The starting design is an antibody Fv directed at a NifU C-terminal domain-containing protein from Pseudonocardia, part of the NIF system for FeS cluster assembly. The target sequence may cover just one domain.

Target: MEHQNAEVHRAVDDIGSIVRRDGGELDFRTYDPETGELVVAFRKAGNDDCVTCTIDEPMVRAFLEEAVRAQGVELASLRIQTPAG

Starting design: VH: QITLKESGPTLVKPTQTLTLTCSFSGFSLSTPRVGIGWIRQPPGKALEWLALIDWNDDKFHTTSLKTRLTISKDTSKNQVVLTMTNMDPVDTATYYCARGHRIGFFLSTEDWIWGQGTTVTVSS VL: ELVLTQPPSVSAAPGQKVTISCSGSSSNIGVLPVSWYQQLPGTAPKLLIYDNNKRPSGIPDRFSGSKSGTSATLGITGLQTGDEADYYCGTGDYRLQEDVFGGGTELTVL

The predicted pose of the binder on its target:
């Protein structure tokens, strides 16, 4: 249980470094090892010149699910919170 | 319209420091998400990624050469500079600079462009 | 040894189809977009495929890309003698925080 929490945190930090390099933000919010739900906050990078050159929510979902699985954890659900527009 | 060109010495003696300059036009390195990387290719061998610097001045270096590599930029001159210390004959290669997207230097852009390359021979 | 593994060579006759594989791991191909590069003899590499399966302007649709799991594939149909080149896959690796290339595949058109 606590090992899974640390592993999920690491996966979020790893993907967060990619998102920050893209100009966005990805922050850990909660992980419930009992339900298997991960909650993160994601802000997409701004891009006036190339709309297809930024990491979007579907990419973040794929990245996180694979990165958490690579740590040996299978998520039951993943909730990605975005800023209210 | 977008171009990159490598310049520097073509012959270097062992132990000397190599300084290569990538001069580019048609874009600015202050443009968000843009990065410039260096790749080398020894004669008849595979491409090897060396280093990257992006618009945000984040720098990345291949782990095996990290202590020998320095990368910097001068946005006002449209230049990126790579310095590699303690050159050895195994470092003989064609050195390329390239422009790319900043999710890993060679990802997610249709305007991914390489320079022509410059050949550096390390010999006594 | 290499982070990304490609067959060293492939060959086929003009007009035929080939595929070139690129095998990686969960820290690279499994989560990050894959690009493919063509290097004609004596020239710099040129981008063929980005974002797994997208073609830059000017690249004909006989070049295609796909990804499944931790492997990526470049497909080339209607082979021409001008396609003889080395082909490289490339992507990022988020654990190494580096870009990585495959070892290259030499395509011969017989």
């Amino acid at each position: 249980m606590e090992h899974q929490n640390a592993e999920v945190h690491r996966a979020v930090d790893d993907i967060g470094s990619i998102v920050r390099r893209d100009g966005g933000e990805l922050d850990f919010r909660t992980y419930d090892p009992e339900t298997g739900e991960l909650v993160v906050a994601f802000r997409k990078a701004g891009n006036d010149d190339c709309v297809t050159c930024t990491i979007d929510e579907p990419m973040v979902r794929a990245f996180l699910e694979e990165a958490v699985r690579a740590q040996g954890v299978e998520l039951a659900s993943l909730r990605i919170q975005t800023p209210a527009g | 319209q977008i171009t990159l060109k490598e310049s520097g010495p073509t012959l270097v003696k062992p132990t000397q420091t190599l300084t290569l300059t990538c001069s580019f036009s048609g874009f600015s390195l202050s443009t968000p998400r843009v990065g410039i990387g260096w790749i080398r290719q020894p004669p008849g061998k595979a491409l090897e990624w060396l280093a990257l610097i992006d618009w945000n001045d984040d720098k990345f270096h291949t782990t095996s050469l990290k202590t020998r590599l320095t990368i910097s930029k001068d946005t006002s001159k449209n230049q990126v500079v790579l310095t590699m210390t303690n050159m050895d004959p195994v470092d003989t290669a064609t050195y390329y600079c390239a422009r790319g997207h900043r999710i890993g230097f060679f990802l997610s852009t249709e305007d991914w462009i390489w320079g022509q390359g410059t050949t550096v021979t390390v010999s006594s | 040894e290499l982070v990304l593994t490609q067959p060293p060579s492939v060959s086929a006759a003009p007009g035929q189809k080939v595929t070139i594989s690129c095998s990686g791991s969960s820290s690279n191909i499994g989560v990050l977009p894959v690009s493919w590069y063509q290097q004609l003899p004596g020239t710099a590499p040129k981008l063929l495929i980005y974002d797994n399966n997208k073609r830059p302007s000017g690249i004909p649709d006989r070049f295609s890309g796909s990804k499944s799991g931790t492997s990526a594939t470049l497909g080339i149909t209607g082979l021409q003698t001008g396609d003889e080149a080395d082909y490289y896959c490339g992507t990022g690796d988020y654990r190494l925080q580096e870009d990585v290339f495959g070892g290259g595949t030499e395509l011969t058109v017989l």

All structures and binding outcomes here are computed predictions, and none comes from an experiment. Binder residues are marked HC (heavy chain) or LC (light chain), with numbering running sequentially along each chain.

At the start, HC Arg33 in CDR-H1 and HC His101 in CDR-H3 rest against Cys53 in a target loop, and HC Ile103 meets nearby target Ile55. The target's helical surface supplies the other contacts. HC Phe60 lies against target Arg21, LC Val31 and LC Leu32 share target Phe63, and LC Leu32 also reaches target Ile18. LC Tyr94 sits on target Asp14 and Ile18. Each round mutates the template, meaning the best design so far.

## Round 1

The mutations are HC leucine 52 to phenylalanine, HC phenylalanine 105 to glycine, HC serine 108 to asparagine and LC aspartate 99 to glutamate. Predicted binding is about the same, and the template stays. HC Phe105 only grazes target Arg21, and the glycine grazes target Ile18 and Arg21. The other positions make no lasting contact, so there is probably little to lose.

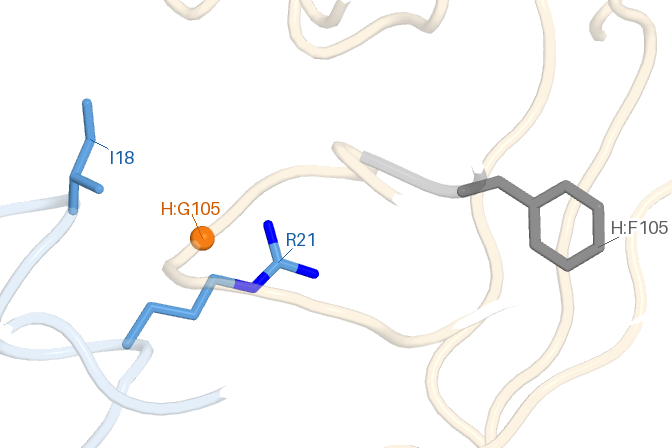
HC phenylalanine 105 to glycine near target Ile18 and Arg21, with the old binder overlaid on the new pose (old side chain gray, new orange, target blue). Dashes in these pictures mark polar contacts in a single prediction; the discussion ignores those that don't recur across predictions.

## Round 2

Changing HC arginine 33 to methionine, LC valine 31 to leucine and LC arginine 95 to leucine is predicted to impair binding. The variant cannot be placed reliably on the target, so its contacts are unknown. Disturbing HC Arg33 on target Cys53 or LC Val31 on target Phe63 could be responsible, while LC Arg95 has only marginal contacts to lose.

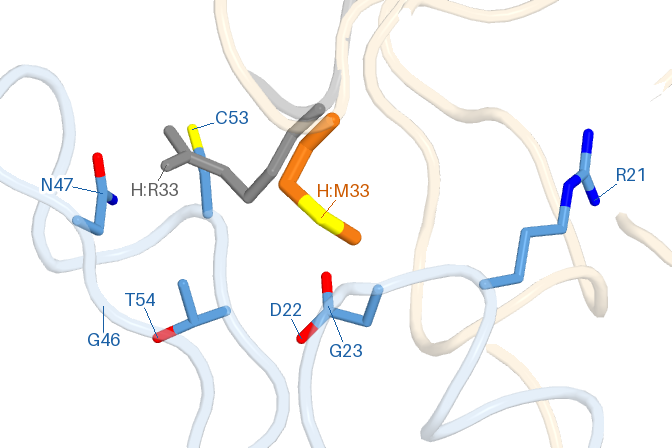
HC arginine 33 to methionine, overlaid on the earlier pose near target Asp22, Cys53 and Thr54.

## Round 3

This round combines HC aspartate 58 to arginine, HC arginine 102 to serine, HC glycine 104 to alanine and LC aspartate 99 to asparagine. The predicted effect is positive, and all four enter the template.

HC Arg58 in CDR-H2 lies against target Arg21 and hydrogen bonds to its backbone, despite their like charges. HC Ser102 brushes target Cys53, whereas the arginine it replaces brushes target Arg21, so some repulsion may be relieved there. HC Ala104 and LC Asn99 make no stable contact. No single mutation can be credited.

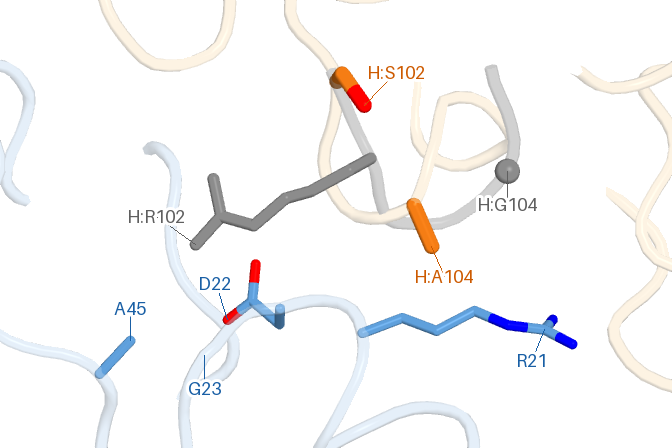
HC arginine 102 to serine and HC glycine 104 to alanine, with target Arg21 and Asp22.

## Round 4

Together, HC alanine 104 to glycine, HC tryptophan 112 to isoleucine, LC isoleucine 29 to glycine and LC tyrosine 94 to phenylalanine are predicted to impair binding greatly. No trustworthy complex emerges. Of these residues, only LC Tyr94 engages the target in the template, at Ile15. Its lost hydroxyl may matter, or shrinking HC Trp112 and LC Ile29 may remove support from the binding loops.

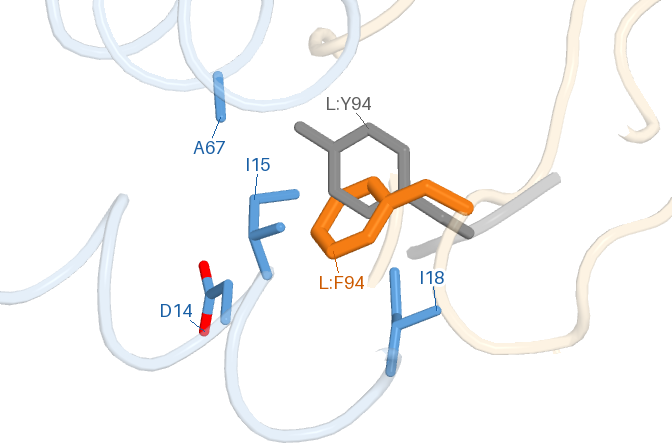
LC tyrosine 94 to phenylalanine beside target Asp14, Ile15 and Ile18.

## Round 5

For LC serine 26 to isoleucine, LC leucine 32 to phenylalanine and LC arginine 95 to glutamine, the predicted effect is strongly negative. LC Leu32 rests on target Phe63 in the template, while the other two only skim the same helix. A larger ring might crowd that contact, but the variant's placement is too uncertain to tell.

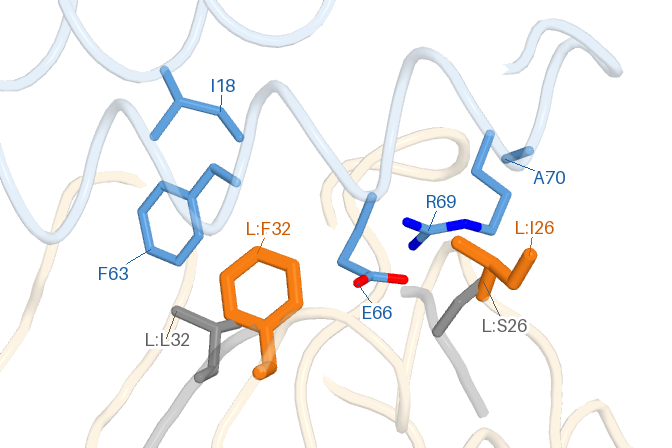
LC serine 26 to isoleucine and LC leucine 32 to phenylalanine, with target Phe63 and Glu66.

## Round 6

The mutations are HC arginine 33 to tyrosine, HC histidine 101 to valine, LC tyrosine 94 to tryptophan and LC arginine 95 to serine. They are predicted to impair binding severely, leaving no dependable pose. In this template HC Arg33 forms a salt bridge with target Asp22 and a hydrogen bond to its backbone. Tyrosine cannot supply that charge, although the contacts of HC His101 with target Cys53 and LC Tyr94 with target Ile15 are also at stake.

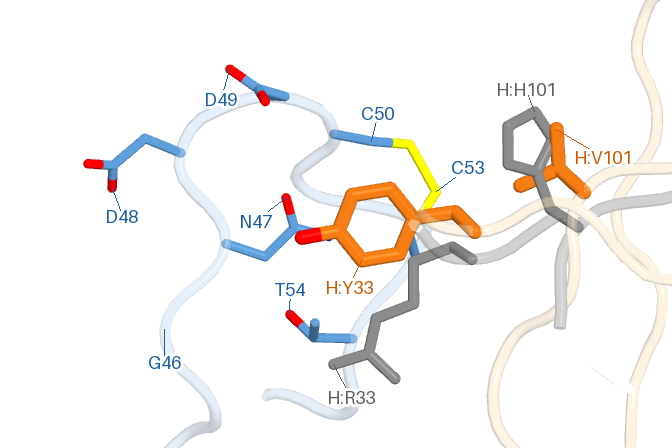
HC arginine 33 to tyrosine and HC histidine 101 to valine near target Cys50, Cys53 and Thr54.

## Round 7

HC phenylalanine 60 to leucine, HC alanine 104 to glycine, LC proline 33 to phenylalanine and LC arginine 95 to lysine have a negative predicted effect. HC Leu60 scarcely reaches target Arg21, where the aromatic ring packs. New contacts do form: LC Phe33 with target Met59, HC Phe105 with target Arg21 and LC Tyr94 with target Asp14. Added contacts alone evidently do not ensure a better prediction.

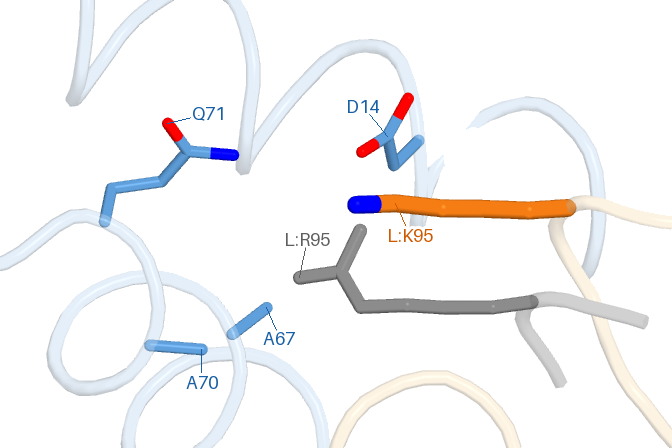
LC arginine 95 to lysine, with target Asp14, Ala67 and Ala70.

## Round 8

HC phenylalanine 60 to leucine, HC alanine 104 to glycine and LC arginine 95 to lysine recur, now with LC valine 31 to isoleucine. The set is predicted to impair binding. LC Ile31 keeps valine's contacts with target Ala62, Phe63 and Glu66, and the HC Gly104 backbone gains a hydrogen bond to target Asp22. HC Leu60 again loosens the contact with target Arg21, a plausible cost, though the three shared mutations are never separated.

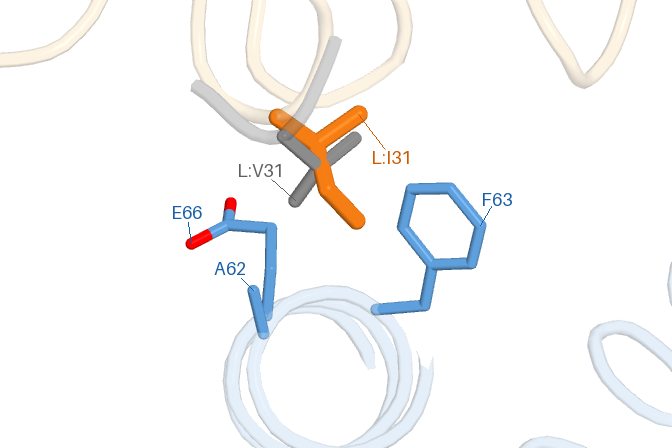
LC valine 31 to isoleucine against target Ala62, Phe63 and Glu66.

## Round 9

With HC arginine 58 to aspartate and LC glycine 92 to alanine, the predicted effect is negative. The first removes the side chain that bonds to the backbone of target Arg21, and the second alters a position with no stable target contact. Without a reliable pose for the variant, the cause remains open.

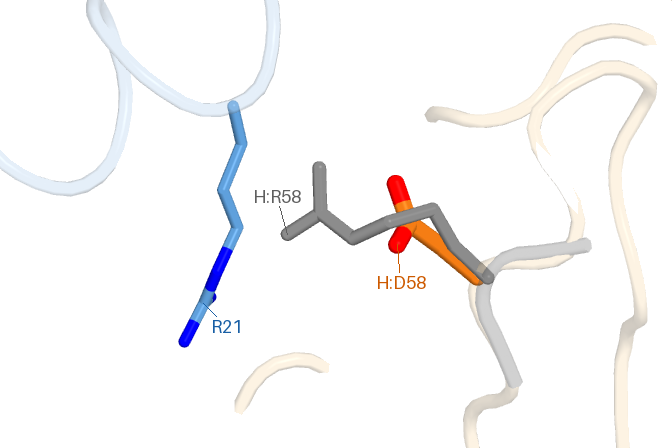
HC arginine 58 to aspartate, overlaid on the earlier pose beside target Arg21.

## Round 10

Pairing HC arginine 58 to aspartate with HC histidine 101 to tyrosine is predicted to improve binding, and both are carried forward. HC Asp58 only brushes target Arg21 but removes the like-charge pairing. HC Tyr101 keeps a ring on target Cys53, and the HC Ala104 backbone gains a hydrogen bond to target Asp22. The same aspartate appears in round 9, so the outcome seems to depend on its accompanying mutation.

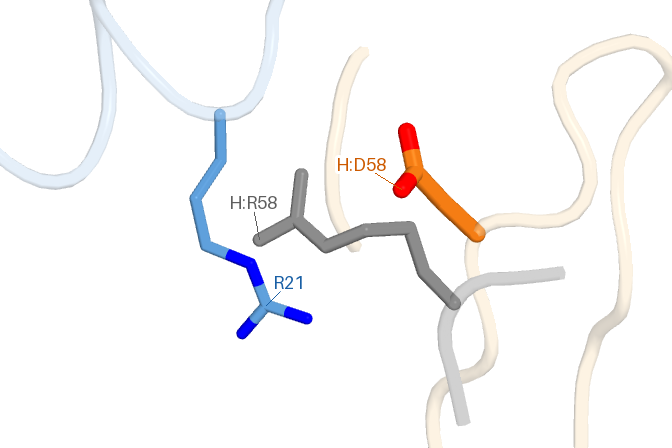
HC arginine 58 to aspartate next to target Arg21.

## Round 11

The mutations are LC proline 33 to aspartate and LC glycine 92 to alanine. Their predicted effect is positive, and the template takes both. Neither position holds a target contact before or after. Elsewhere, HC Tyr101 gains target Cys50, while the HC Lys59 backbone loses a hydrogen bond to target Arg21. An indirect change in loop shape is possible. Given round 9, LC Ala92 is no guarantee of improvement.

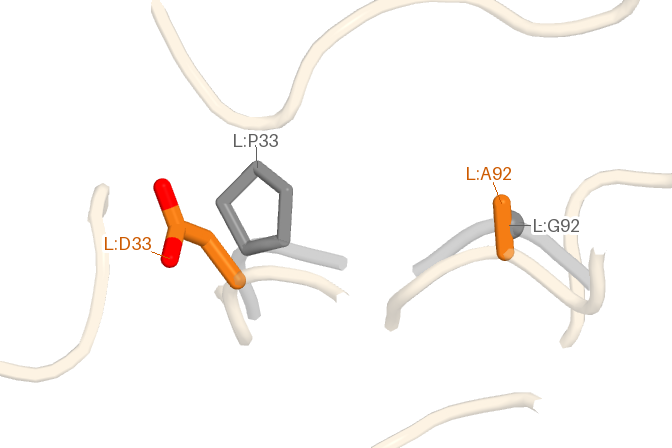
LC proline 33 to aspartate and LC glycine 92 to alanine, with no target residue close enough to draw.

## Round 12

HC aspartate 58 to glutamate, HC tyrosine 101 to lysine, HC serine 108 to proline and LC arginine 95 to lysine are predicted to impair binding sharply. The variant has no convincing placement. It gives up the HC Tyr101 ring on target Cys50 and Cys53, and alters LC Arg95, which now forms a salt bridge with target Glu66. Proline could also distort CDR-H3.

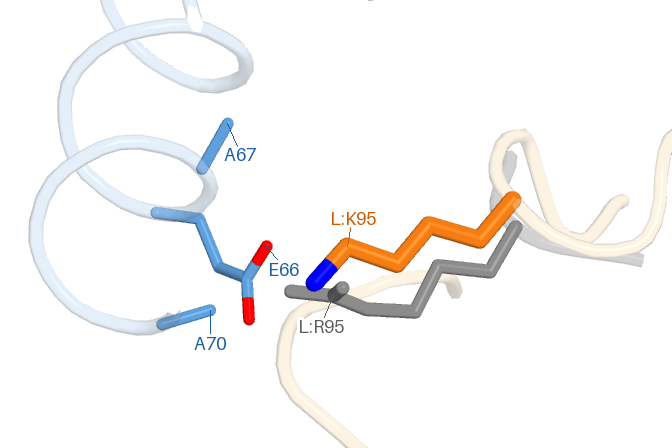
LC arginine 95 to lysine, overlaid on the earlier pose near target Glu66, Ala67 and Ala70.

## Round 13

This round makes HC serine 102 to arginine, HC glutamate 110 to aspartate, HC tryptophan 112 to leucine and LC alanine 92 to valine. The predicted effect is strongly negative, and the pose is uncertain. HC Glu110 hydrogen bonds to target Thr52, which a shorter aspartate may not reach. The restored arginine might repel target Arg21, and the other two mutations could disturb the binder internally.

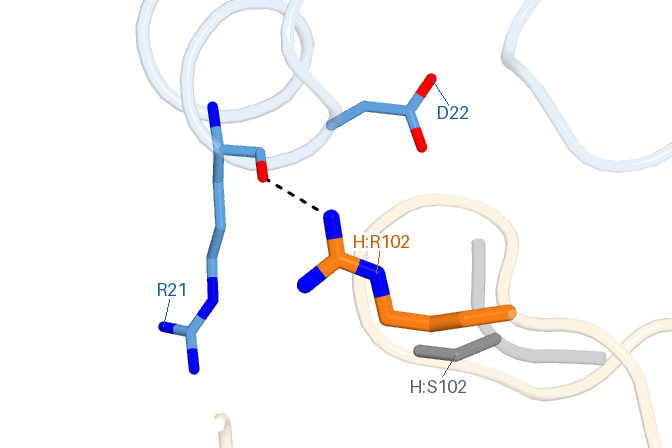
HC serine 102 to arginine near target Arg21 and Asp22.

## Round 14

Mutating HC isoleucine 103 to serine and LC tyrosine 94 to arginine is predicted to impair binding. HC Ser103 trades packing along target Cys53, Thr54 and Ile55 for hydrogen bonds to target Asp22 and the Cys53 backbone. LC Arg94 gains a salt bridge with target Glu66 but loses target Ile18, and LC Ser26 stops packing against target Glu66. The new polar bonds apparently fail to repay the lost packing.

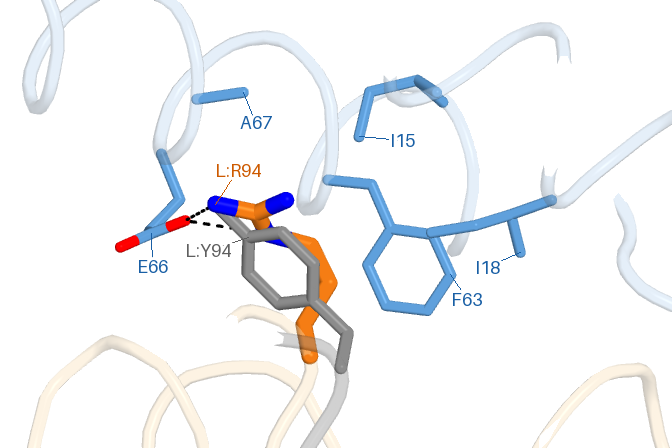
LC tyrosine 94 to arginine among target Ile15, Ile18, Phe63 and Glu66.

## Round 15

HC lysine 59 to proline, HC isoleucine 103 to valine and HC phenylalanine 106 to tryptophan are predicted to improve binding, and all join the template.

Where HC Phe106 only grazes target Met59, the larger tryptophan spans target Ile55, Met59 and Phe63. HC Val103 gives up target Ile55 but keeps Cys53 and Thr54, and the HC Pro59 backbone hydrogen bonds to target Arg21. HC Ala104, HC Phe105 and LC Tyr94 gain packing on target Asp22, Arg21 and Ala67 respectively, though the tyrosine loses its hydrogen bond to target Glu66. Covering the hydrophobic patch is a likely benefit, but the tryptophan is not tested alone.

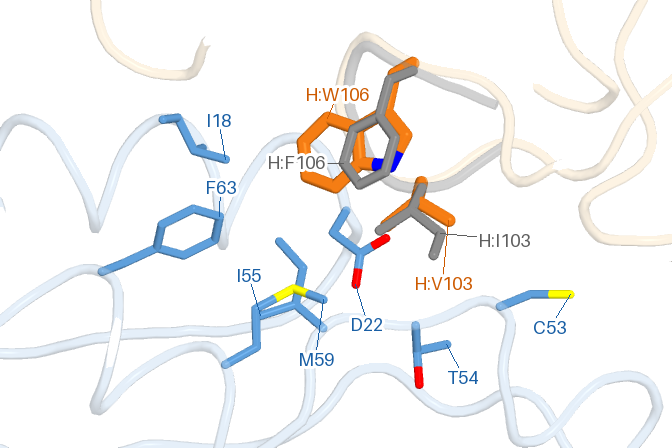
HC isoleucine 103 to valine and HC phenylalanine 106 to tryptophan, with target Cys53, Ile55, Met59 and Phe63.

## Round 16

For HC valine 103 to histidine with LC serine 26 to lysine, the predicted effect is large and negative. HC His103 retains valine's contacts and adds a hydrogen bond to the target Cys53 backbone. LC Lys26 loses serine's hydrogen bond to target Glu66 and brings a positive charge near target Arg69, which may be the greater problem. HC Phe105, LC Val31 and LC Tyr94 also lose some packing.

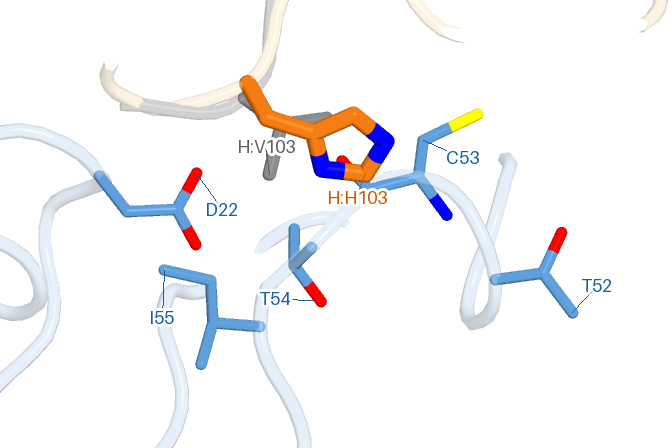
HC valine 103 to histidine beside target Asp22, Cys53 and Thr54.

## Round 17

HC phenylalanine 60 to tyrosine and HC valine 103 to leucine leave predicted binding essentially unchanged, and neither is kept. HC Tyr60 sits more fully against target Arg21, and HC Leu103 extends to target Ile55 and Met59. However, HC Phe105 loses its packing on target Arg21, so gains and losses may cancel.

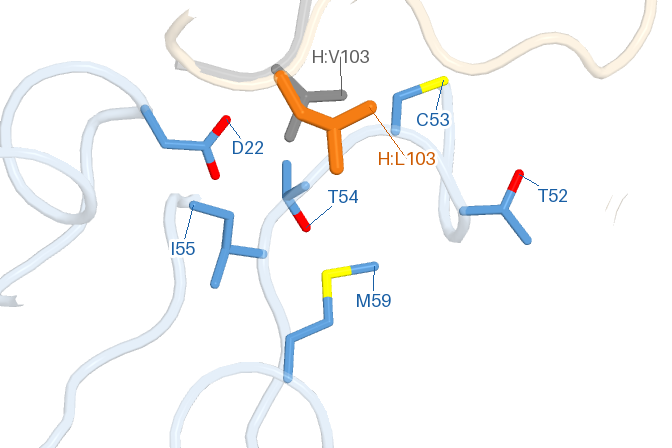
HC valine 103 to leucine, with target Cys53, Thr54, Ile55 and Met59.

## Round 18

Two reversions, HC valine 103 to isoleucine and LC alanine 92 to glycine, are predicted to impair binding greatly. HC Ile103 holds only target Cys53. HC Trp106 loses target Ile55, and target Arg21 loses both its bond to HC Pro59 and its packing with HC Phe105. Isoleucine may fit poorly beside the tryptophan, though size alone cannot explain this, since leucine is tolerated. Alternatively, LC Gly92, which makes no stable contact, may loosen CDR-L3.

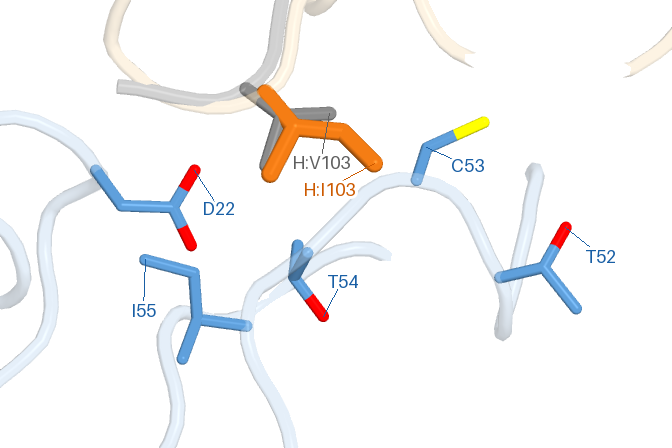
HC valine 103 to isoleucine near target Cys53, Thr54 and Ile55.

## The resulting design

The best design is the round 15 template, which is predicted to bind far better than the start and has a confidently modelled interface.

Final design: VH: QITLKESGPTLVKPTQTLTLTCSFSGFSLSTPRVGIGWIRQPPGKALEWLALIDWNDDPFHTTSLKTRLTISKDTSKNQVVLTMTNMDPVDTATYYCARGYSVAFWLSTEDWIWGQGTTVTVSS VL: ELVLTQPPSVSAAPGQKVTISCSGSSSNIGVLDVSWYQQLPGTAPKLLIYDNNKRPSGIPDRFSGSKSGTSATLGITGLQTGDEADYYCGTADYRLQENVFGGGTELTVL

It carries HC Pro59, Tyr101, Ser102, Val103, Ala104 and Trp106, along with LC Asp33, Ala92 and Asn99. HC position 58 is back to its original aspartate.

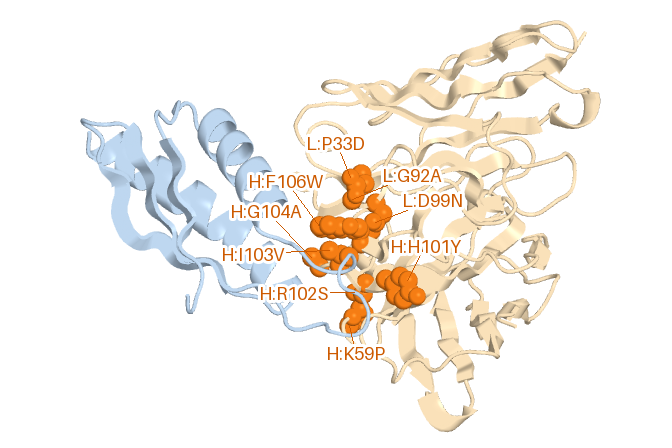
The final complex, with the target pale blue, the binder pale orange and side chains that differ from the start as orange spheres.

## What the target wants

The predictions favor aromatic and aliphatic side chains across the target's loop and helices. An aromatic HC Tyr101 covers target Cys50 and Cys53, valine or leucine at HC 103 lies along target Cys53 and Thr54, and the broad HC Trp106 covers target Ile55, Met59 and Phe63. LC Val31, Leu32 and Tyr94 gather around target Phe63, with the tyrosine also reaching target Ile15 and Ile18.

Around this packing, they favor complementary polar groups. HC Arg33 pairs with target Asp22 and HC Asp58 with target Arg21, backed by backbone hydrogen bonds from HC Ala104 and HC Pro59 and by the HC Phe105 ring. HC Glu110 bonds to target Thr52, and the small LC Ser26 to target Glu66. LC Asp33 and Ala92 appear worth keeping together despite making no direct contact.

Because mutations always come in groups, the cautions are inferences. The predictions disfavor sets that remove the charge at HC 33 or the ring at HC 60 or 101, put polar residues at HC 103, replace LC Tyr94, or bring positive charge near target Arg69. Every set replacing LC Arg95 or HC Trp112 also fares worse, and new polar bonds are not favored when they come at the cost of established packing.